Side-chain swaps in a minibinder against a DUF3291 protein

The target was a DUF3291 domain-containing protein from Actinomycetes.

Target sequence: MPGPVDPLDGPVVVSVTELLADHRRDLPGVVLKGLRMRMGWYAMPGAVGLWLWSLPAKGIGGSISVWASEDDLQRFVGLPHHVDIMKRYGTRSTVRSTKWCADKFEPNLVIERARIWITGRPT

Starting binder: NSKEILKKLEKLLELLEENEDDEEVNKKVIEELSKIINEMDDDDDDEEVVDLLFAIIASLFIRLNPKSPFLIYKHDGGDLFIFRIV

Co-folded model of the target and the binder:
Amino acid sequence: MPGPVDPLDGPVVVSVTELLADHRRDLPGVVLKGLRMRMGWYAMPGAVGLWLWSLPAKGIGGSISVWASEDDLQRFVGLPHHVDIMKRYGTRSTVRSTKWCADKFEPNLVIERARIWITGRPT
Amino acid sequence: NSKEILKKLEKLLELLEENEDDEEVNKKVIEELSKIINEMDDDDDDEEVVDLLFAIIASLFIRLNPKSPFLIYKHDGGDLFIFRIV
């Protein structure tokens, strides 16, 4: 799986997903399944960047993903590993997400906006 | 029960420490950890168990992605961890 693409590749779609686990013990499991995606070396068409995040003291965690197109994001959502995470934890958690488009991939700006959304400031 | 789970987790961490850079051991630990998590119930959800789970996962991440950047942000509700996998 390639790392970040050239910033001149044009617009990207950013998706941030938060899972608030009903029980804090589920959060390690979600993170572990996310790490297993890395281990499986899944081809992720259109993937520009993917991070996992957690705030263990609050029982929340999730992903920050960047895609070349909306279609690529939707393909990722449907991957078997991602579906397995949602089947295992979706009924035991509260999920929220946000999505935006950017003119180009700027990792620092992606992380900054995601971090602000995750922590609830300045909404 | 939490004591039994902690013993299992401590053995997995010891296995990792005894077998540096062994991919087969890392895979086995991931599989065994997945089994332990799947078998846990709500009564096993104490702070020490969760902390040890995260410690083992963090060790696995470092072993599997030694060059991946890893960010920590301090917040009122604890540390926010962000790490890149693609």

All structures were computed, and each change in binding reflects a prediction model's rating of the interface, not a measurement.

1. The first candidate, D79L, left predicted binding about level, so the starting design remained the incumbent. On the binder's second strand, aspartate and leucine alike only grazed target Ser54, Leu55 and Pro56, which probably left the added hydrophobic surface little to bury against.

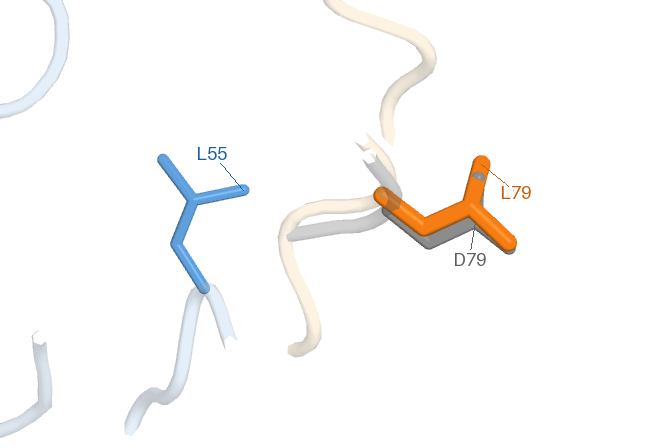
D79L beside target Leu55, with the old side chain gray, the new one orange and the target blue. Only one of the repeated predictions is pictured each time, with dashes for its possible hydrogen bonds; a bond that most other predictions lack is treated as absent in the text.

2. I30E, F81M and V86L together were predicted to strengthen binding and were carried forward. On the binder's second helix, Glu30 gave up isoleucine's contact with target Met39 but formed salt bridges to Arg36 and Arg38. At the strand's end, Leu86 reached beyond target Leu50 to Arg38 and Trp41, while Met81 preserved the old contacts. Charge pairing and fuller packing may both have helped.

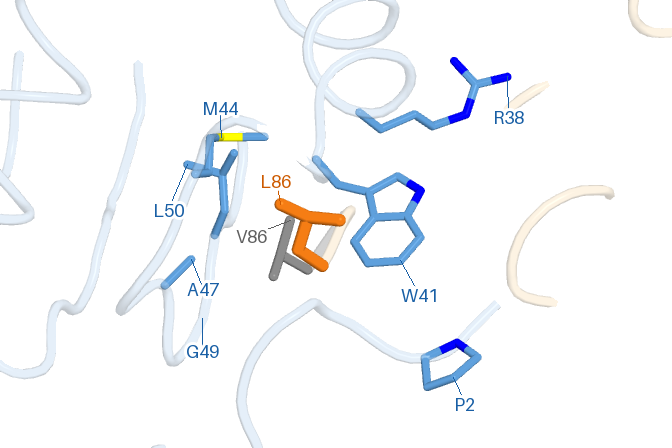
V86L among target Arg38, Trp41 and Leu50.

3. With D42K, V50I and F83M, computed binding hardly moved, and the incumbent stayed. The binder's loop residue 42 lost its salt bridges to target Arg25 and Arg92, suggesting that these were dispensable. Helical Ile50 traded target Pro28 for Arg24, and Met83 kept its backbone hydrogen bond to target Leu52 without phenylalanine's packing.

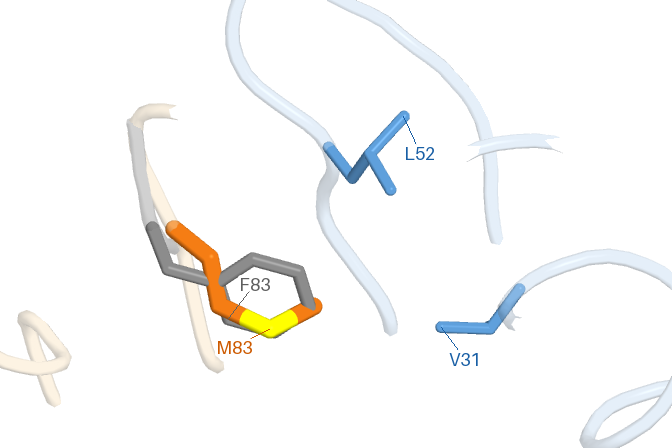
F83M near target Val31 and Leu52.

4. The candidate with D79F, F83L and L86A was inferior by the score and was dropped. Binder Phe79 still only brushed the target, Leu83 no longer packed against target Leu52, and Ala86 lost side-chain contact with target Arg38 and Leu50. The backbone bonds survived, so thinner packing was a plausible cause.

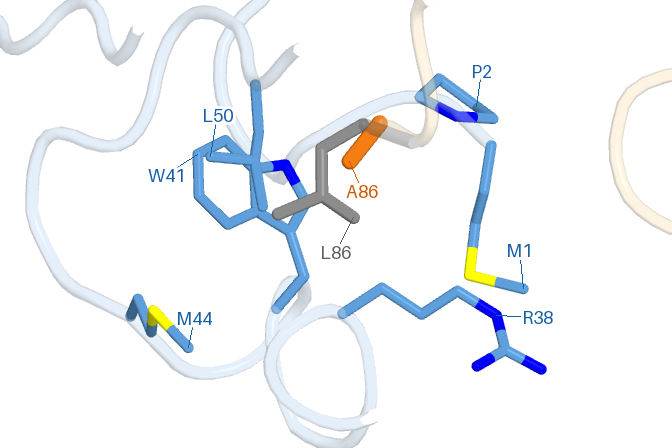
L86A beside target Arg38, Trp41 and Leu50.

5. Computed binding went up with S34E, M81Y and F83M, which made the new incumbent. Binder Ser34 had scarcely reached the target, whereas glutamate bridged to Lys33 and Arg36 on a target helix. Tyr81 and Met83 held their backbone bonds to target Ser54 and Leu52 and added no contacts. The new charge pairs were the likeliest explanation, though no candidate isolated them.

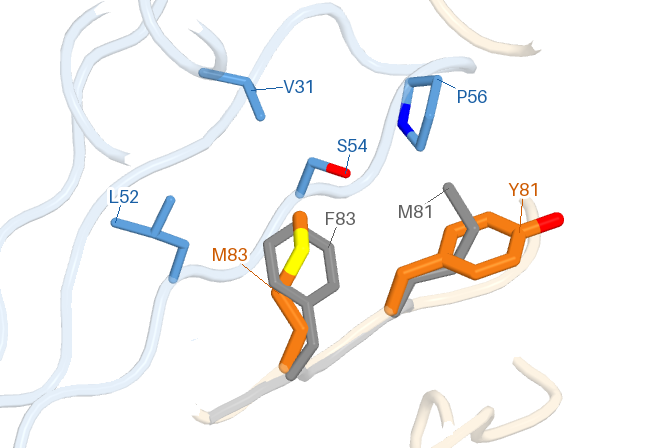
M81Y and F83M with target Val31, Leu52, Ser54 and Pro56.

6. E30K, D41N and R84Y made a candidate far less likely to bind, by the model, and it was set aside. Binder Lys30 lost both salt bridges, as expected of a positive charge facing target Arg36 and Arg38. Tyr84 still lay against target Trp51 but lacked arginine's hydrogen bond to the Val48 backbone. Asn41 gained a backbone bond to target Arg25, evidently too little to compensate.

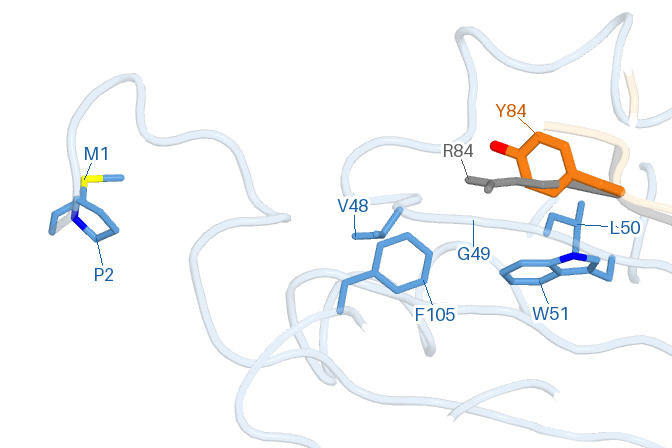
R84Y near target Val48 and Trp51.

7. F54V, I82K and R84M were predicted to weaken binding sharply and were discarded. The model could not place this binder reliably, so only the old contacts offered clues. Binder Phe54 had covered target Leu27, Pro28 and Pro56, Arg84 had rested on Trp51, and Ile82 had nestled among Trp51, Ile64 and Ile111. Burying lysine in that hydrophobic site would probably have been costly.

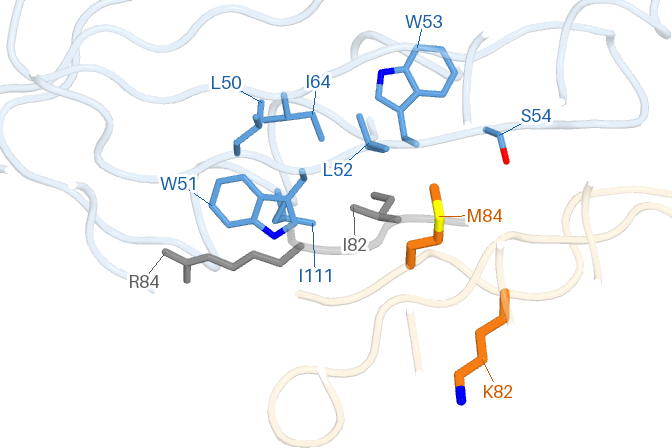
R84M and I82K, laid onto the earlier design's pose, near target Trp51, Ile64 and Ile111.

8. Under I37R, L64I and L86D, computed binding fell steeply, and the incumbent held. Binder Arg37 gained a salt bridge to target Asp26 but left Leu32, while Ile64 kept leucine's contacts. Asp86 lost the backbone bond to target Leu50 and put a charge beside it and Trp41. Lost hydrophobic packing and strand pairing may have outweighed the new bridge.

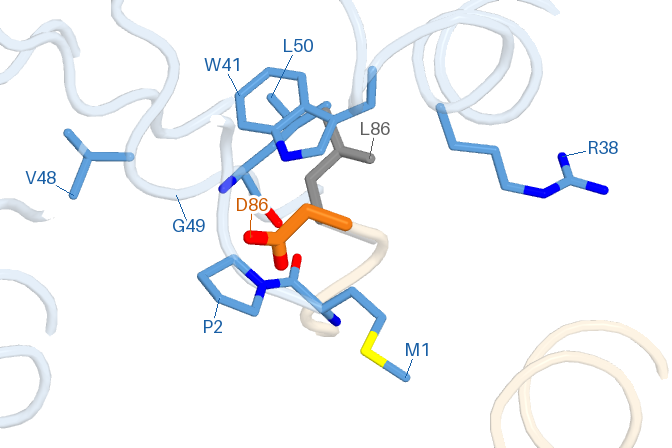
L86D beside target Trp41, Gly49 and Leu50.

9. A candidate carrying F54V, L80F and L86Q was much inferior by the score and went no further. On the binder's third helix, Val54 no longer reached target Leu27 or Pro28. Gln86 kept its backbone bond but lost all its packing. Phe80 added target Thr119 to its contacts, so the other two swaps were the more natural suspects.

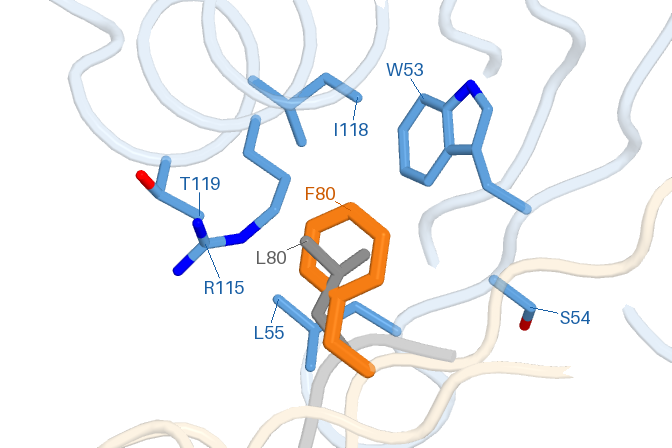
L80F among target Trp53, Leu55, Arg115, Ile118 and Thr119.

10. E30W, V50E and I57M lowered computed binding and were not kept. Binder Trp30 spread over target Leu32, Leu35 and Arg36 at the price of two salt bridges. Glu50 paired with target Arg24, and Met57 added Val31. Bulk seemed a poor substitute for charge at position 30, although the three swaps could not be separated.

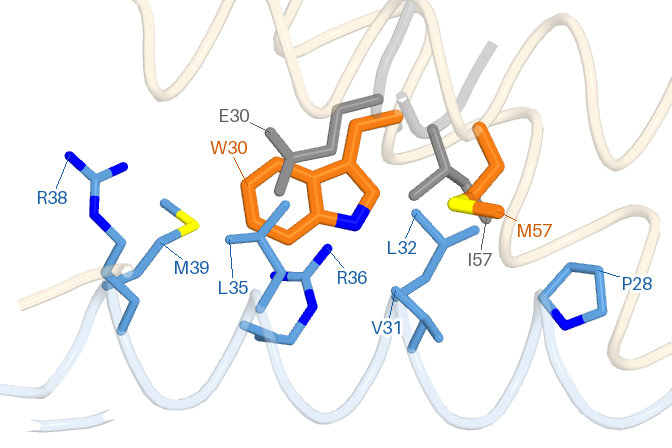
E30W and I57M near target Pro28, Val31, Leu32, Leu35 and Arg36.

11. With E31D, D79Y and L80M, the binder was more likely to bind, by the model, and became the incumbent. Its shorter Asp31 formed a salt bridge to target Arg36, which glutamate had only skimmed. Tyr79 remained peripheral, and Met80 kept target Leu55 and Ile118 while losing Trp53 and Arg115. The extra bridge may have helped, but the contacts did not settle the credit.

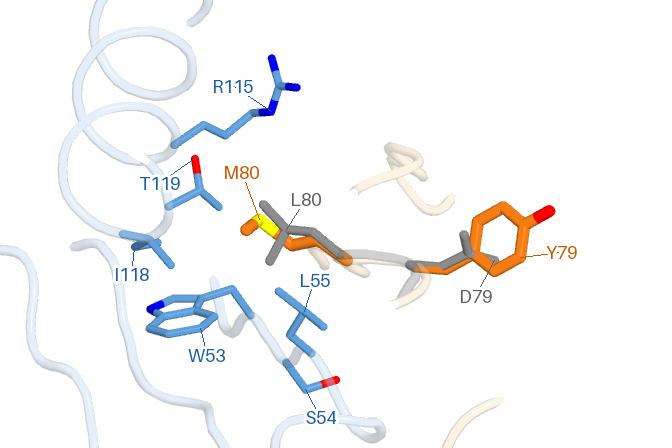
L80M and D79Y near target Trp53, Leu55, Arg115 and Ile118.

12. I37F alone was predicted to weaken binding and was rejected. The binder's isoleucine had fitted against target Gly29 and Leu32. The ring kept Gly29 but left Leu32, touching Arg25 and Tyr89 instead. Since both side chains were hydrophobic, shape and the Leu32 contact appeared to matter.

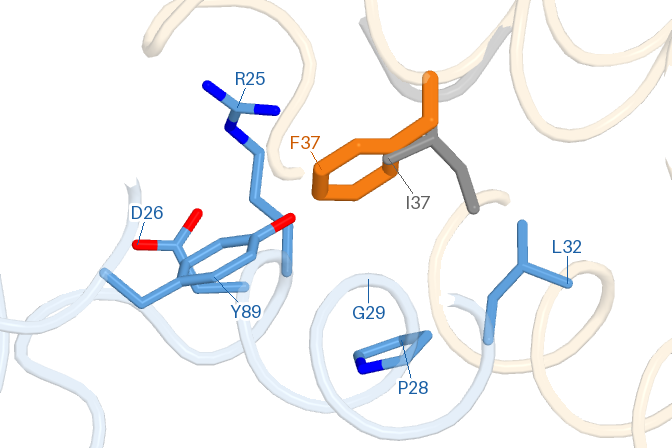
I37F among target Arg25, Gly29, Leu32 and Tyr89.

13. Computed binding dropped a long way with E30K, I37N and L60M, leaving the incumbent in place. Binder Lys30 replaced two salt bridges with a like charge close to target Arg36. Asn37 hydrogen-bonded to the target's Gly29 backbone but brought a polar group against Leu32. Neither residue at binder position 60 made lasting contact. Repulsion and polar burial could both have contributed.

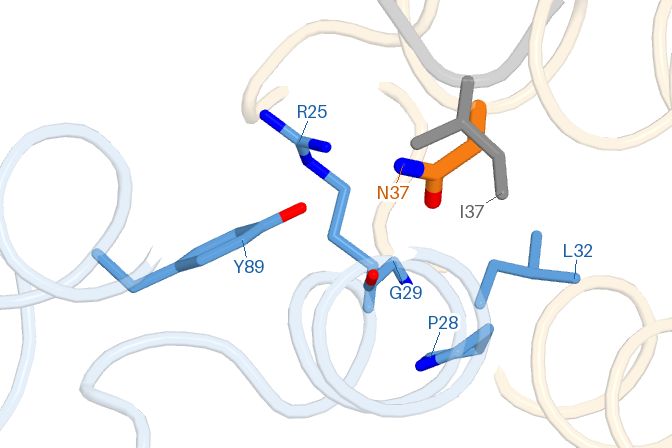
I37N beside target Gly29 and Leu32.

14. The single swap L33K was far inferior by the score and was abandoned. Binder Leu33 had packed against target Leu32, which lysine hardly touched, and nearby binder Glu30 lost its bridge to target Arg38. The leucine pair probably anchored the second helix, though leucine may also have supported the binder's own fold.

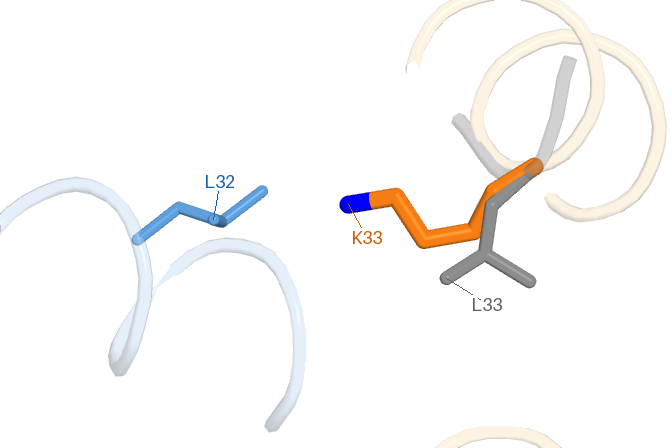
L33K beside target Leu32, with the old binder laid onto the new pose.

15. D42E, L53A and I85L made no clear difference to predicted binding, so the incumbent remained. Binder Glu42 lost the bridges to target Arg25 and Arg92, again with little apparent cost. Ala53 still touched target Pro28, and Leu85 reproduced isoleucine's contacts with target Leu35, Leu50 and Leu52, suggesting tolerance for nonpolar replacements.

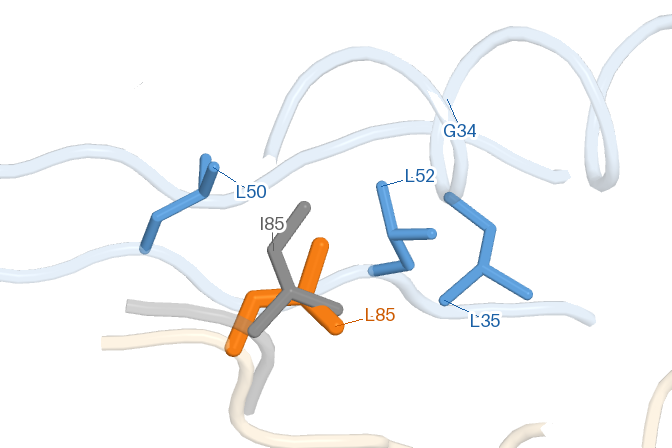
I85L against target Leu35, Leu50 and Leu52.

16. D31G, D42N and I57W left the binder much less likely to bind, by the model, and were dropped. Binder Gly31 lost the bridge to target Arg36, as did its neighbour Glu30, and glycine may have loosened the helix. Bulky Trp57 exchanged target Pro28 and Leu32 for Val31 and Leu35. Asn42 shed salt bridges too, but earlier candidates had tolerated that loss.

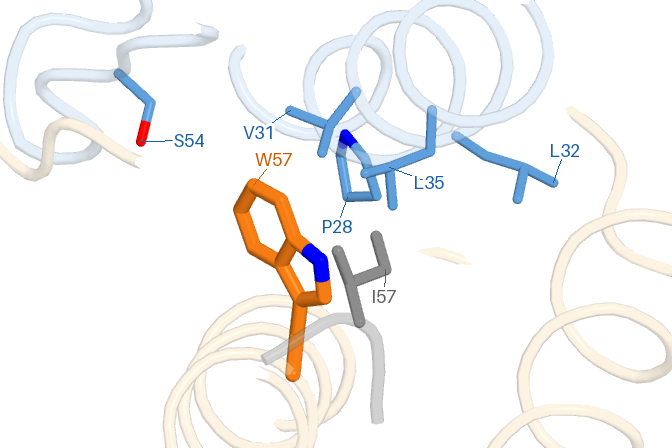
I57W near target Pro28, Val31, Leu32 and Leu35.

17. N65M by itself was predicted to strengthen binding and was kept. In a binder loop, asparagine had made no stable contact, whereas methionine lay against target Arg38, which binder Leu64 and Leu86 ceased to touch. Its flexible, nonpolar chain probably suited the hydrocarbon stem of arginine.

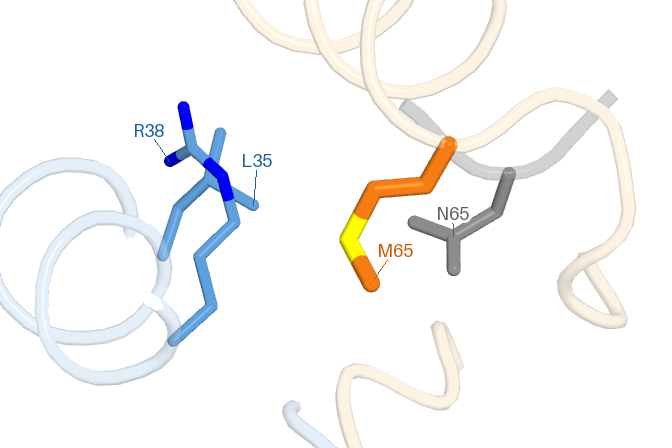
N65M beside target Leu35 and Arg38.

That last candidate was the best overall, far superior to the start by the score and with a confidently modelled interface. It carried I30E, E31D, S34E, N65M, D79Y, L80M, F81Y, F83M and V86L.

Final binder: NSKEILKKLEKLLELLEENEDDEEVNKKVEDELEKIINEMDDDDDDEEVVDLLFAIIASLFIRLMPKSPFLIYKHDGGYMYIMRIL

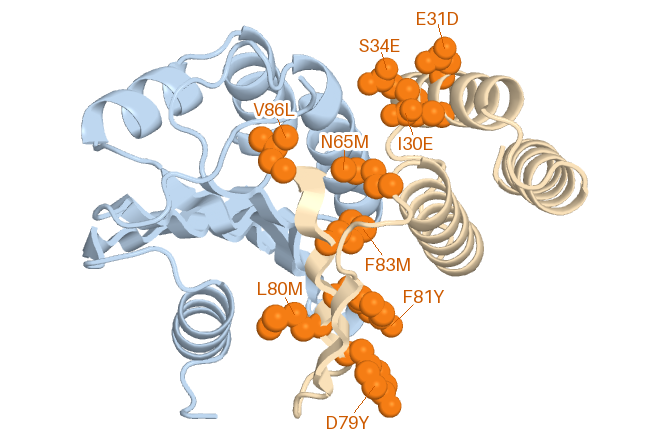
The final complex, with the target pale blue, the binder pale orange and side chains that differ from the start as orange spheres.

The predictions favored a binder strand paired with the target's, through backbone bonds from binder positions 81, 83 and 85–86 to target Ser54, Leu52 and Leu50. Nonpolar side chains flanked that pairing: binder Ile82 against target Trp51 and Ile111, isoleucine or leucine at 85, and Leu86 against target Trp41 and Leu50. On the binder's helices, the model preferred aliphatic Leu33 and Ile37 against target Leu32, with Phe54 and Ile57 over target Pro28. It also favored acidic binder residues at 30, 31 and 34 facing target Lys33, Arg36 and Arg38, and binder Met65 along that last arginine. Binder positions 42 and 79 seemed permissive.

The clearest things to avoid, by these predictions, were lysine at binder position 33 and phenylalanine at 37, each tested alone. Combined swaps also argued against lysine at 30 or 82, glycine at 31, valine at 54, tryptophan at 57, and small or polar residues at 86.